How can a binder cover a patch of oily side chains while satisfying the charges scattered around it? That is the problem posed by this site on a halobacterial output domain-containing protein from Natrialba, where helix, strand and loop residues mix hydrocarbon with charged groups.

Target sequence: MDSELGQQKNARTASSTTVHREFELSRSASLAAIETVATAADCDPTELVPLYEVIDPDALDALFGSQSDLADPETRISFGYEGFSVIMARHGQKLTVKASQQAE

Starting nanobody sequence: QVQLQESGGGLVQAGGSLRLSCAASAAVSSFSYVGWYRQAPGKERAAAAAALGGITVYAADSVKGRFTISRDNAKNTVYLQMNSLKPEDTAVYYCAALTRYDKSRPYWGQGTQVTVSS

All structures and binding effects here are computational predictions, with no experimental measurements behind them. Numbering runs sequentially along each chain rather than following an antibody scheme. Each variant is made from the template, the best design so far, and compared with it.

## Variant 1

Does Y33G, in CDR1, reduce the binder's affinity?

Prediction: Yes, affinity seems to decrease. Binder Tyr33 rests against target Leu63 and Leu70. Glycine has no side chain to cover these leucines, which may explain why no reliable bound structure emerges. Tyrosine stays.

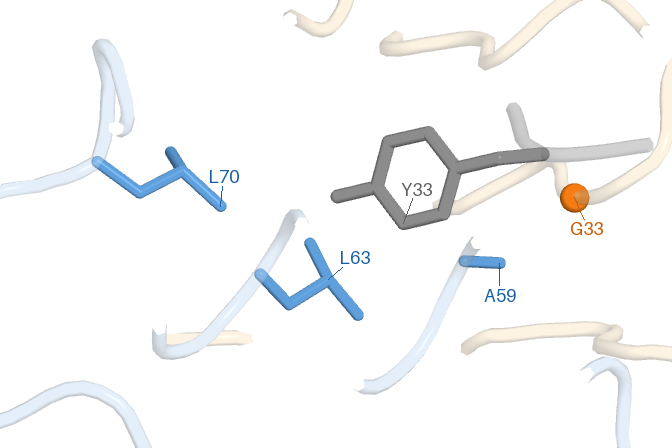
Y33G beside target Ala59, Leu63 and Leu70, with the old side chain gray, the new orange and target residues blue. Throughout, dashed lines are the polar contacts of just the one model drawn; the text counts only contacts that most of the models share.

## Variant 2

Imagine the template with Y33R, K103S and P106V. How would its affinity compare?

Prediction: Lower, so the template stands. Binder Tyr33 and Pro106 both touch target Leu70, while binder Lys103 forms a salt bridge with target Asp58. The variant cannot be placed confidently. Putting charge beside leucines and removing an ion pair could both hurt, but their effects are not separated.

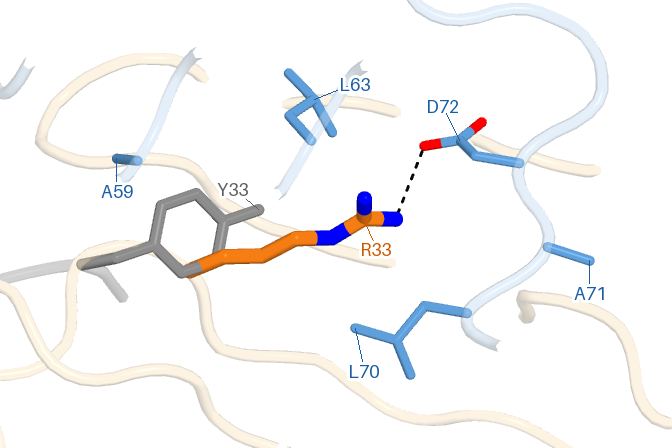
Y33R near target Leu63, Leu70 and Asp72.

## Variant 3

True or false: F31L with T56E would boost affinity.

Prediction: True, affinity rises, and this becomes the template. Binder position 31 in CDR1 makes no lasting contact before or after, and Glu56 in CDR2 only grazes target Ser78. Elsewhere, binder Val57 gains a backbone hydrogen bond with target Ser78 and binder Tyr58 meets target Arg76, while Lys103 loses its salt bridge. The replaced residues' own contacts do not explain the gain.

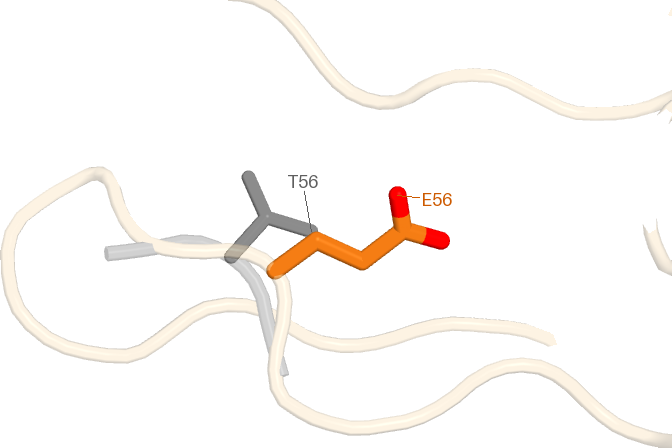
T56E, with no target residue close enough to draw.

## Variant 4

Does L52Q, in CDR2, weaken binding?

Prediction: Yes, affinity seems to fall sharply, so leucine is kept. Binder Leu52 lies against target Ile55 and Ala59, whereas glutamine yields no dependable binding arrangement. Its amide probably gives up water without finding good hydrogen-bond partners on this nonpolar surface.

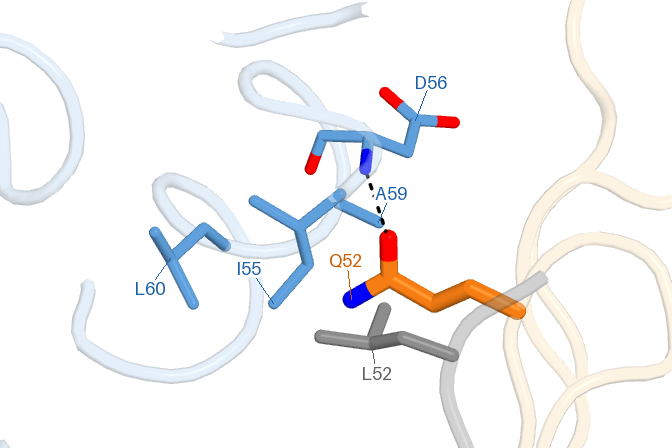
L52Q among target Ile55, Asp56, Ala59 and Leu60.

## Variant 5

Suppose the template acquires L52W, A96I and P106V. How would affinity compare?

Prediction: Much lower, and none is adopted. In the template, Leu52 covers target Ile55 and Ala59, Pro106 contacts target Leu70, and Ala96 just brushes that leucine. The variant has no convincing docked position. All three replacements are hydrophobic, so bulk or shape may be at fault, though no single one can be blamed.

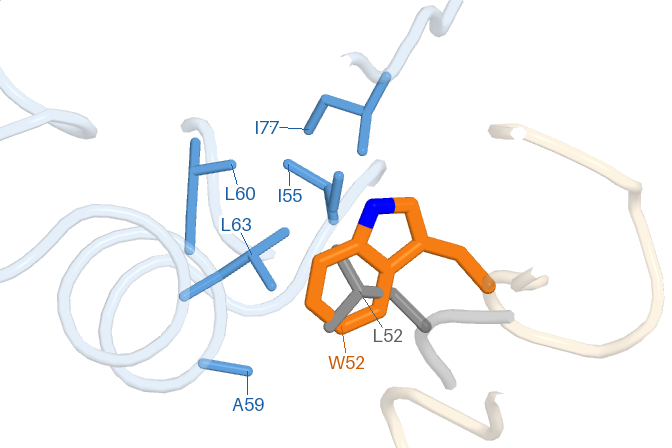
L52W near target Ile55, Ala59, Leu60, Leu63 and Ile77.

## Variant 6

True or false: Y58D, in CDR2, would strengthen binding.

Prediction: True, affinity goes up, and Y58D is carried forward. Binder Tyr58 leans on target Thr75 and Arg76 and hydrogen-bonds to the backbone of target Glu74. Aspartate concentrates on Arg76, adding a salt bridge and a backbone-to-backbone hydrogen bond. Complementary charge plausibly anchors the binder to this target strand.

Nearby, binder Leu52 gains contact with target Leu60 and Ile77, and binder Ile55 with the target's own Ile55, although Val57 loses its backbone bond.

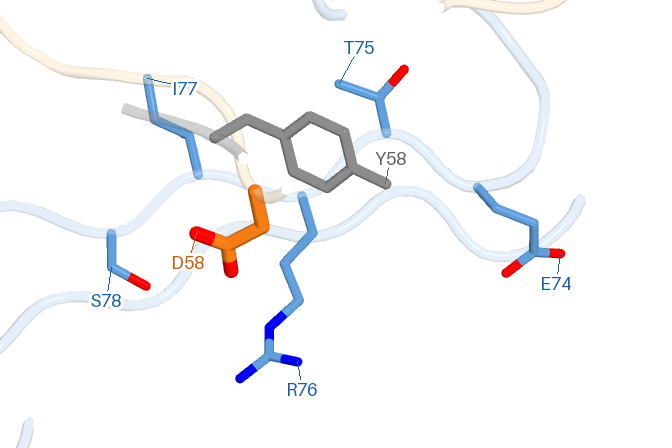
Y58D alongside target Glu74, Thr75 and Arg76.

## Variant 7

Does D58L reduce affinity?

Prediction: Yes, it seems to decrease, and aspartate remains. Leucine touches target Thr75, Arg76 and Ile77 but makes neither the salt bridge nor the backbone bond to Arg76. Binder Arg45 pairs with target Asp69 and binder Val57 regains its backbone bond, apparently without making up the loss.

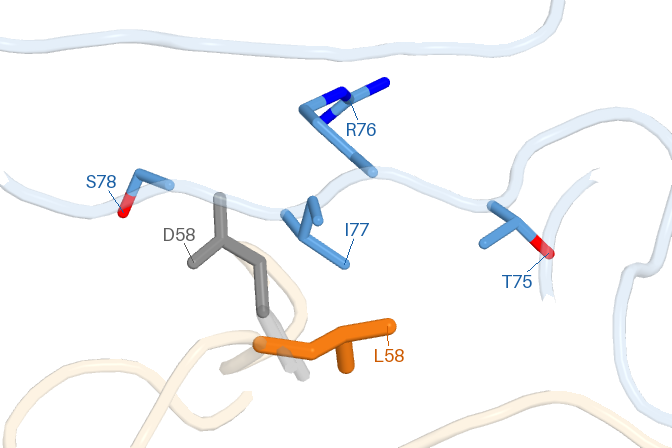
D58L beside target Thr75, Arg76, Ile77 and Ser78.

## Variant 8

Picture a binder differing from the template only by S32G, R100K and K103R. How would it compare?

Prediction: Far lower affinity, leaving the template unchanged. Glycine loses binder Ser32's contact with target Asp56, and position 100 stays uninvolved. Binder Arg103 keeps lysine's salt bridge to target Asp58 and adds one to Asp56, so the contacts do not readily explain the drop. Glycine might loosen CDR1, but it is not tested alone.

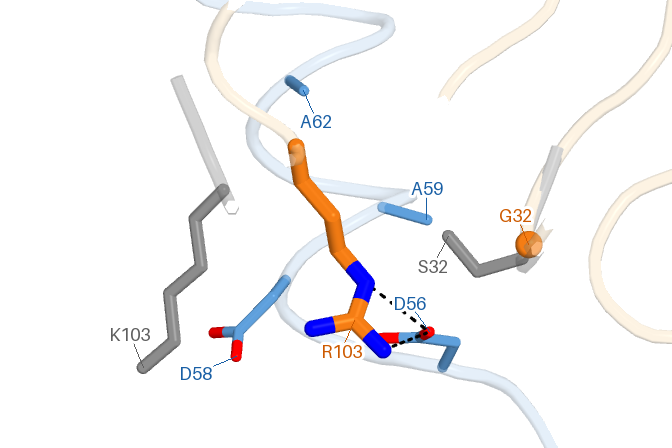
K103R and S32G near target Asp56, Asp58, Ala59 and Ala62.

## Variant 9

True or false: Y33F, L52I and I55V together would raise affinity.

Prediction: True, by a large margin, and all three enter the template. Binder Phe33, lacking tyrosine's hydroxyl, keeps target Leu70 but releases Leu63, which binder Val57 now touches. Binder Ile52 retains leucine's partners, target Ile55, Asp56, Ala59, Leu60 and Ile77. The smaller binder Val55 still meets target Ile55, Ile77 and Phe79. With partners so similar, a closer hydrophobic fit is a reasonable inference, though the credit belongs to the set.

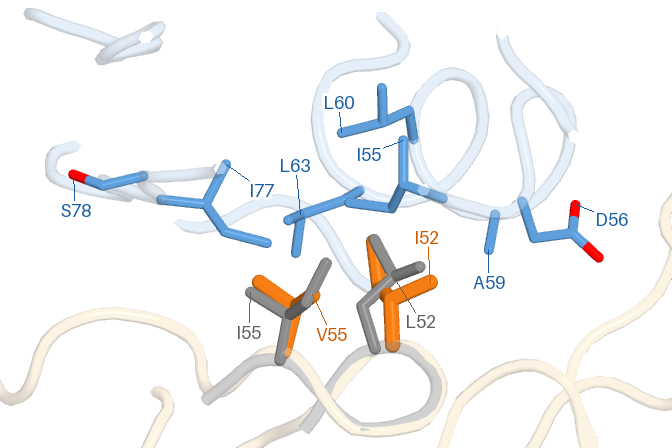
L52I and I55V near target Ile55, Ala59, Leu60 and Ile77.

## Variant 10

Does I52F lower affinity?

Prediction: Yes, it seems to drop steeply, so isoleucine stays. Phenylalanine keeps most of isoleucine's partners, exchanging target Asp56 for Leu63. However, binder Ala47 loses its backbone hydrogen bond to target Asp72, and binder Ser32 and Val55 also lose contacts. The ring may be too bulky for a spot suited to a branched aliphatic chain, shifting the wider interface.

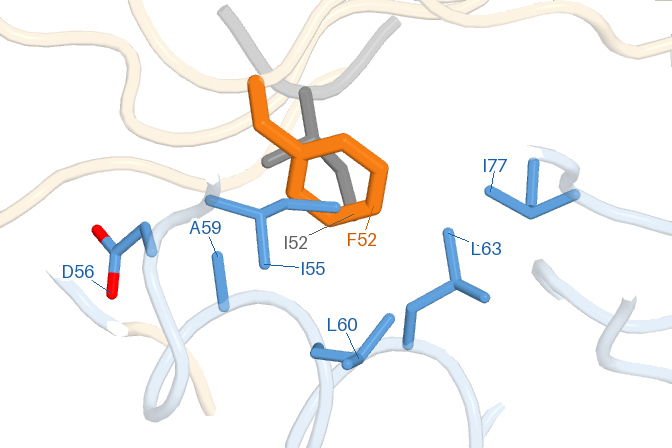
I52F among target Ile55, Ala59, Leu60, Leu63 and Ile77.

## Variant 11

Imagine R100N as the only replacement. How would affinity compare?

Prediction: Roughly unchanged, and the template is retained. Neither arginine nor asparagine at this CDR3 position holds a contact with the target, which probably makes the charge dispensable.

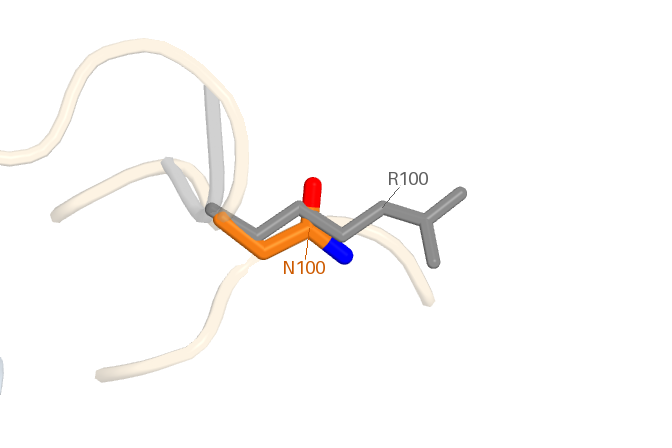
R100N, with no target residue near enough to show.

## Variant 12

True or false: R105K would boost affinity.

Prediction: False; affinity stays level, and arginine is kept. This CDR3 replacement preserves positive charge, and neither side chain engages the target consistently.

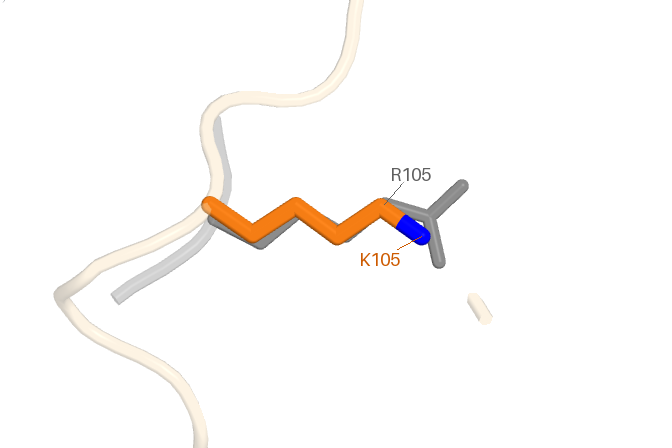
R105K, with no target residue within drawing range.

## Variant 13

Do F33Y and V55N together reduce affinity?

Prediction: Yes, it seems to decrease greatly, and both are discarded. Binder Tyr33 adds target Leu63 to its Leu70 contact, while binder Asn55 keeps target Ile55 and Ile77 but loses Phe79. Both replacements bring polar groups to hydrophobic surfaces, so the cost of shedding water could arise at either.

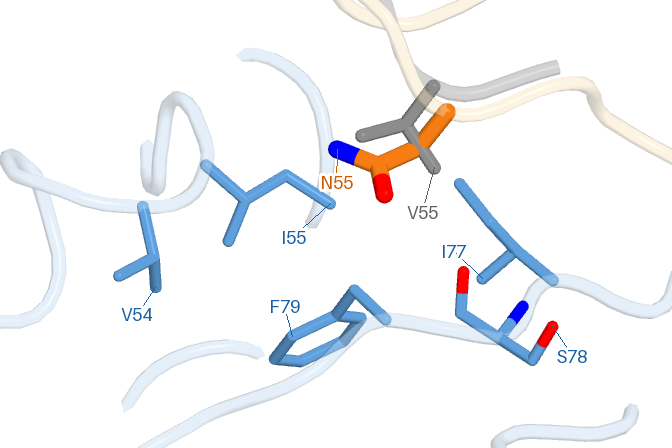
V55N near target Ile55, Ile77 and Phe79.

## Variant 14

Consider the template with only L98A, in CDR3. Where would its affinity lie?

Prediction: Lower, so leucine remains. Binder Leu98 reaches target Ala59 and Leu70, whereas alanine maintains no contact. The salt bridge from binder Asp58 to target Arg76 also disappears, suggesting that leucine both fills space and steadies the binder's orientation.

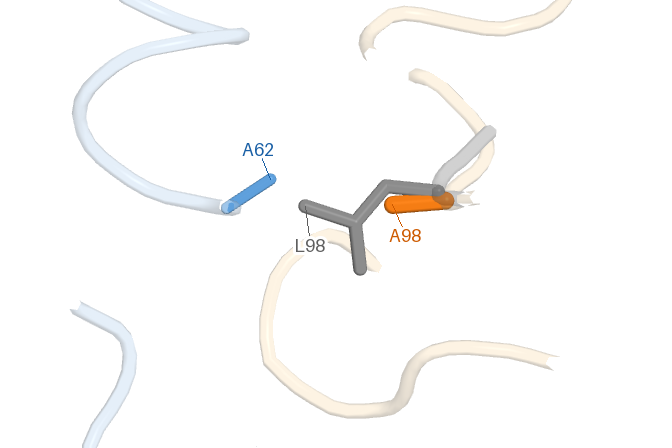
L98A near target Ala62, with the old binder overlaid on the new pose.

## Variant 15

True or false: D58L would improve affinity now that the template carries Phe33, Ile52 and Val55.

Prediction: False; affinity falls a long way, and aspartate is retained. Leucine abandons target Arg76 and touches only Ile77. Binder Val57 again recovers its backbone bond with target Ser78, which again appears a poor exchange for the Arg76 interactions.

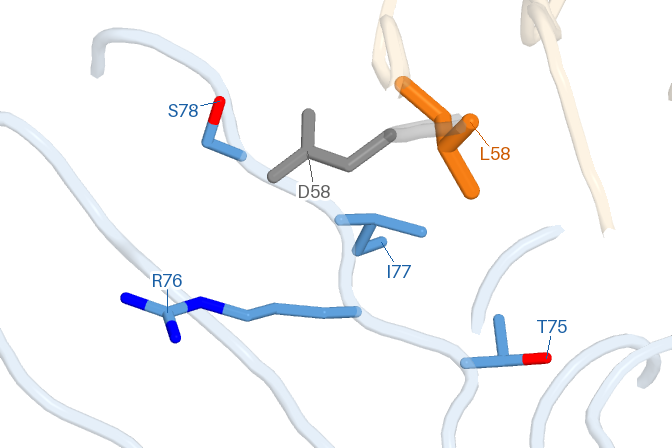
D58L alongside target Thr75, Arg76, Ile77 and Ser78.

## Variant 16

Does combining I52L, V57I and D58Y weaken binding?

Prediction: Yes, affinity seems far lower, and the template holds. Binder Leu52 loses target Asp56 and Ile77. Binder Ile57 trades target Leu63 for Ile55, Ile77 and a backbone bond with Ser78. Binder Tyr58 touches target Thr75 and Arg76 without aspartate's salt bridge or backbone bond. Losing that anchor probably contributes, given the earlier single replacements at position 58, but its share is unknown.

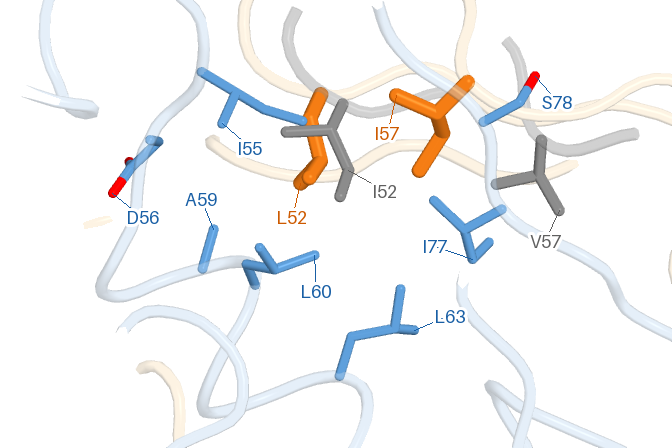
I52L and V57I near target Ile55, Leu60, Leu63, Ile77 and Ser78.

## What the target asks of a binder

The best design overall is variant 9, predicted to bind far better than the starting nanobody. It carries F31L, Y33F, L52I, I55V, T56E and Y58D.

Final sequence: QVQLQESGGGLVQAGGSLRLSCAASAAVSSLSFVGWYRQAPGKERAAAAAAIGGVEVDAADSVKGRFTISRDNAKNTVYLQMNSLKPEDTAVYYCAALTRYDKSRPYWGQGTQVTVSS

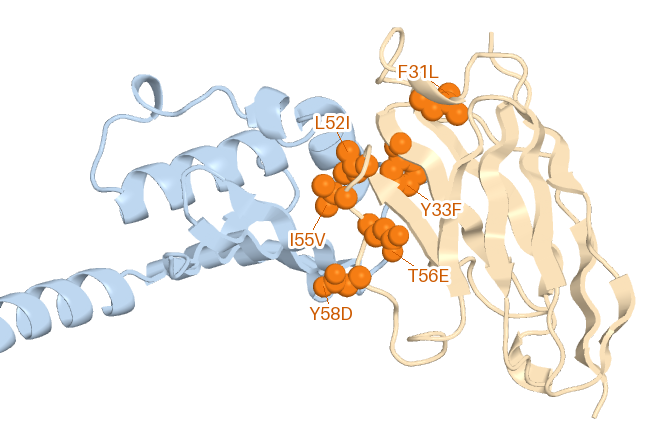
The whole final complex, with the target pale blue, the binder pale orange and side chains that differ from the start as orange spheres.

The predictions favor compact, branched hydrocarbon side chains in CDR2, with binder Ile52 and Val55 covering the patch formed by target Ile55, Ala59, Leu60, Ile77 and Phe79. Beside them, they prefer aspartate to tyrosine or leucine at binder position 58, where it pairs with target Arg76.

They also favor substantial nonpolar cover for target Leu70, supplied by an aromatic ring at binder position 33 and leucine at 98. Binder Tyr37, Pro106 and Trp108 complete that cover, and binder Lys103 pairs with target Asp58, though none of these is tested alone. Binder positions 100 and 105 tolerate the single replacements tried.

The computed outcomes argue against polar or aromatic side chains at binder position 52, probably against polarity at 55, and against cutting 33 or 98 down to a stub. They give no reason to trade these interactions for an extra salt bridge or hydrogen bond elsewhere.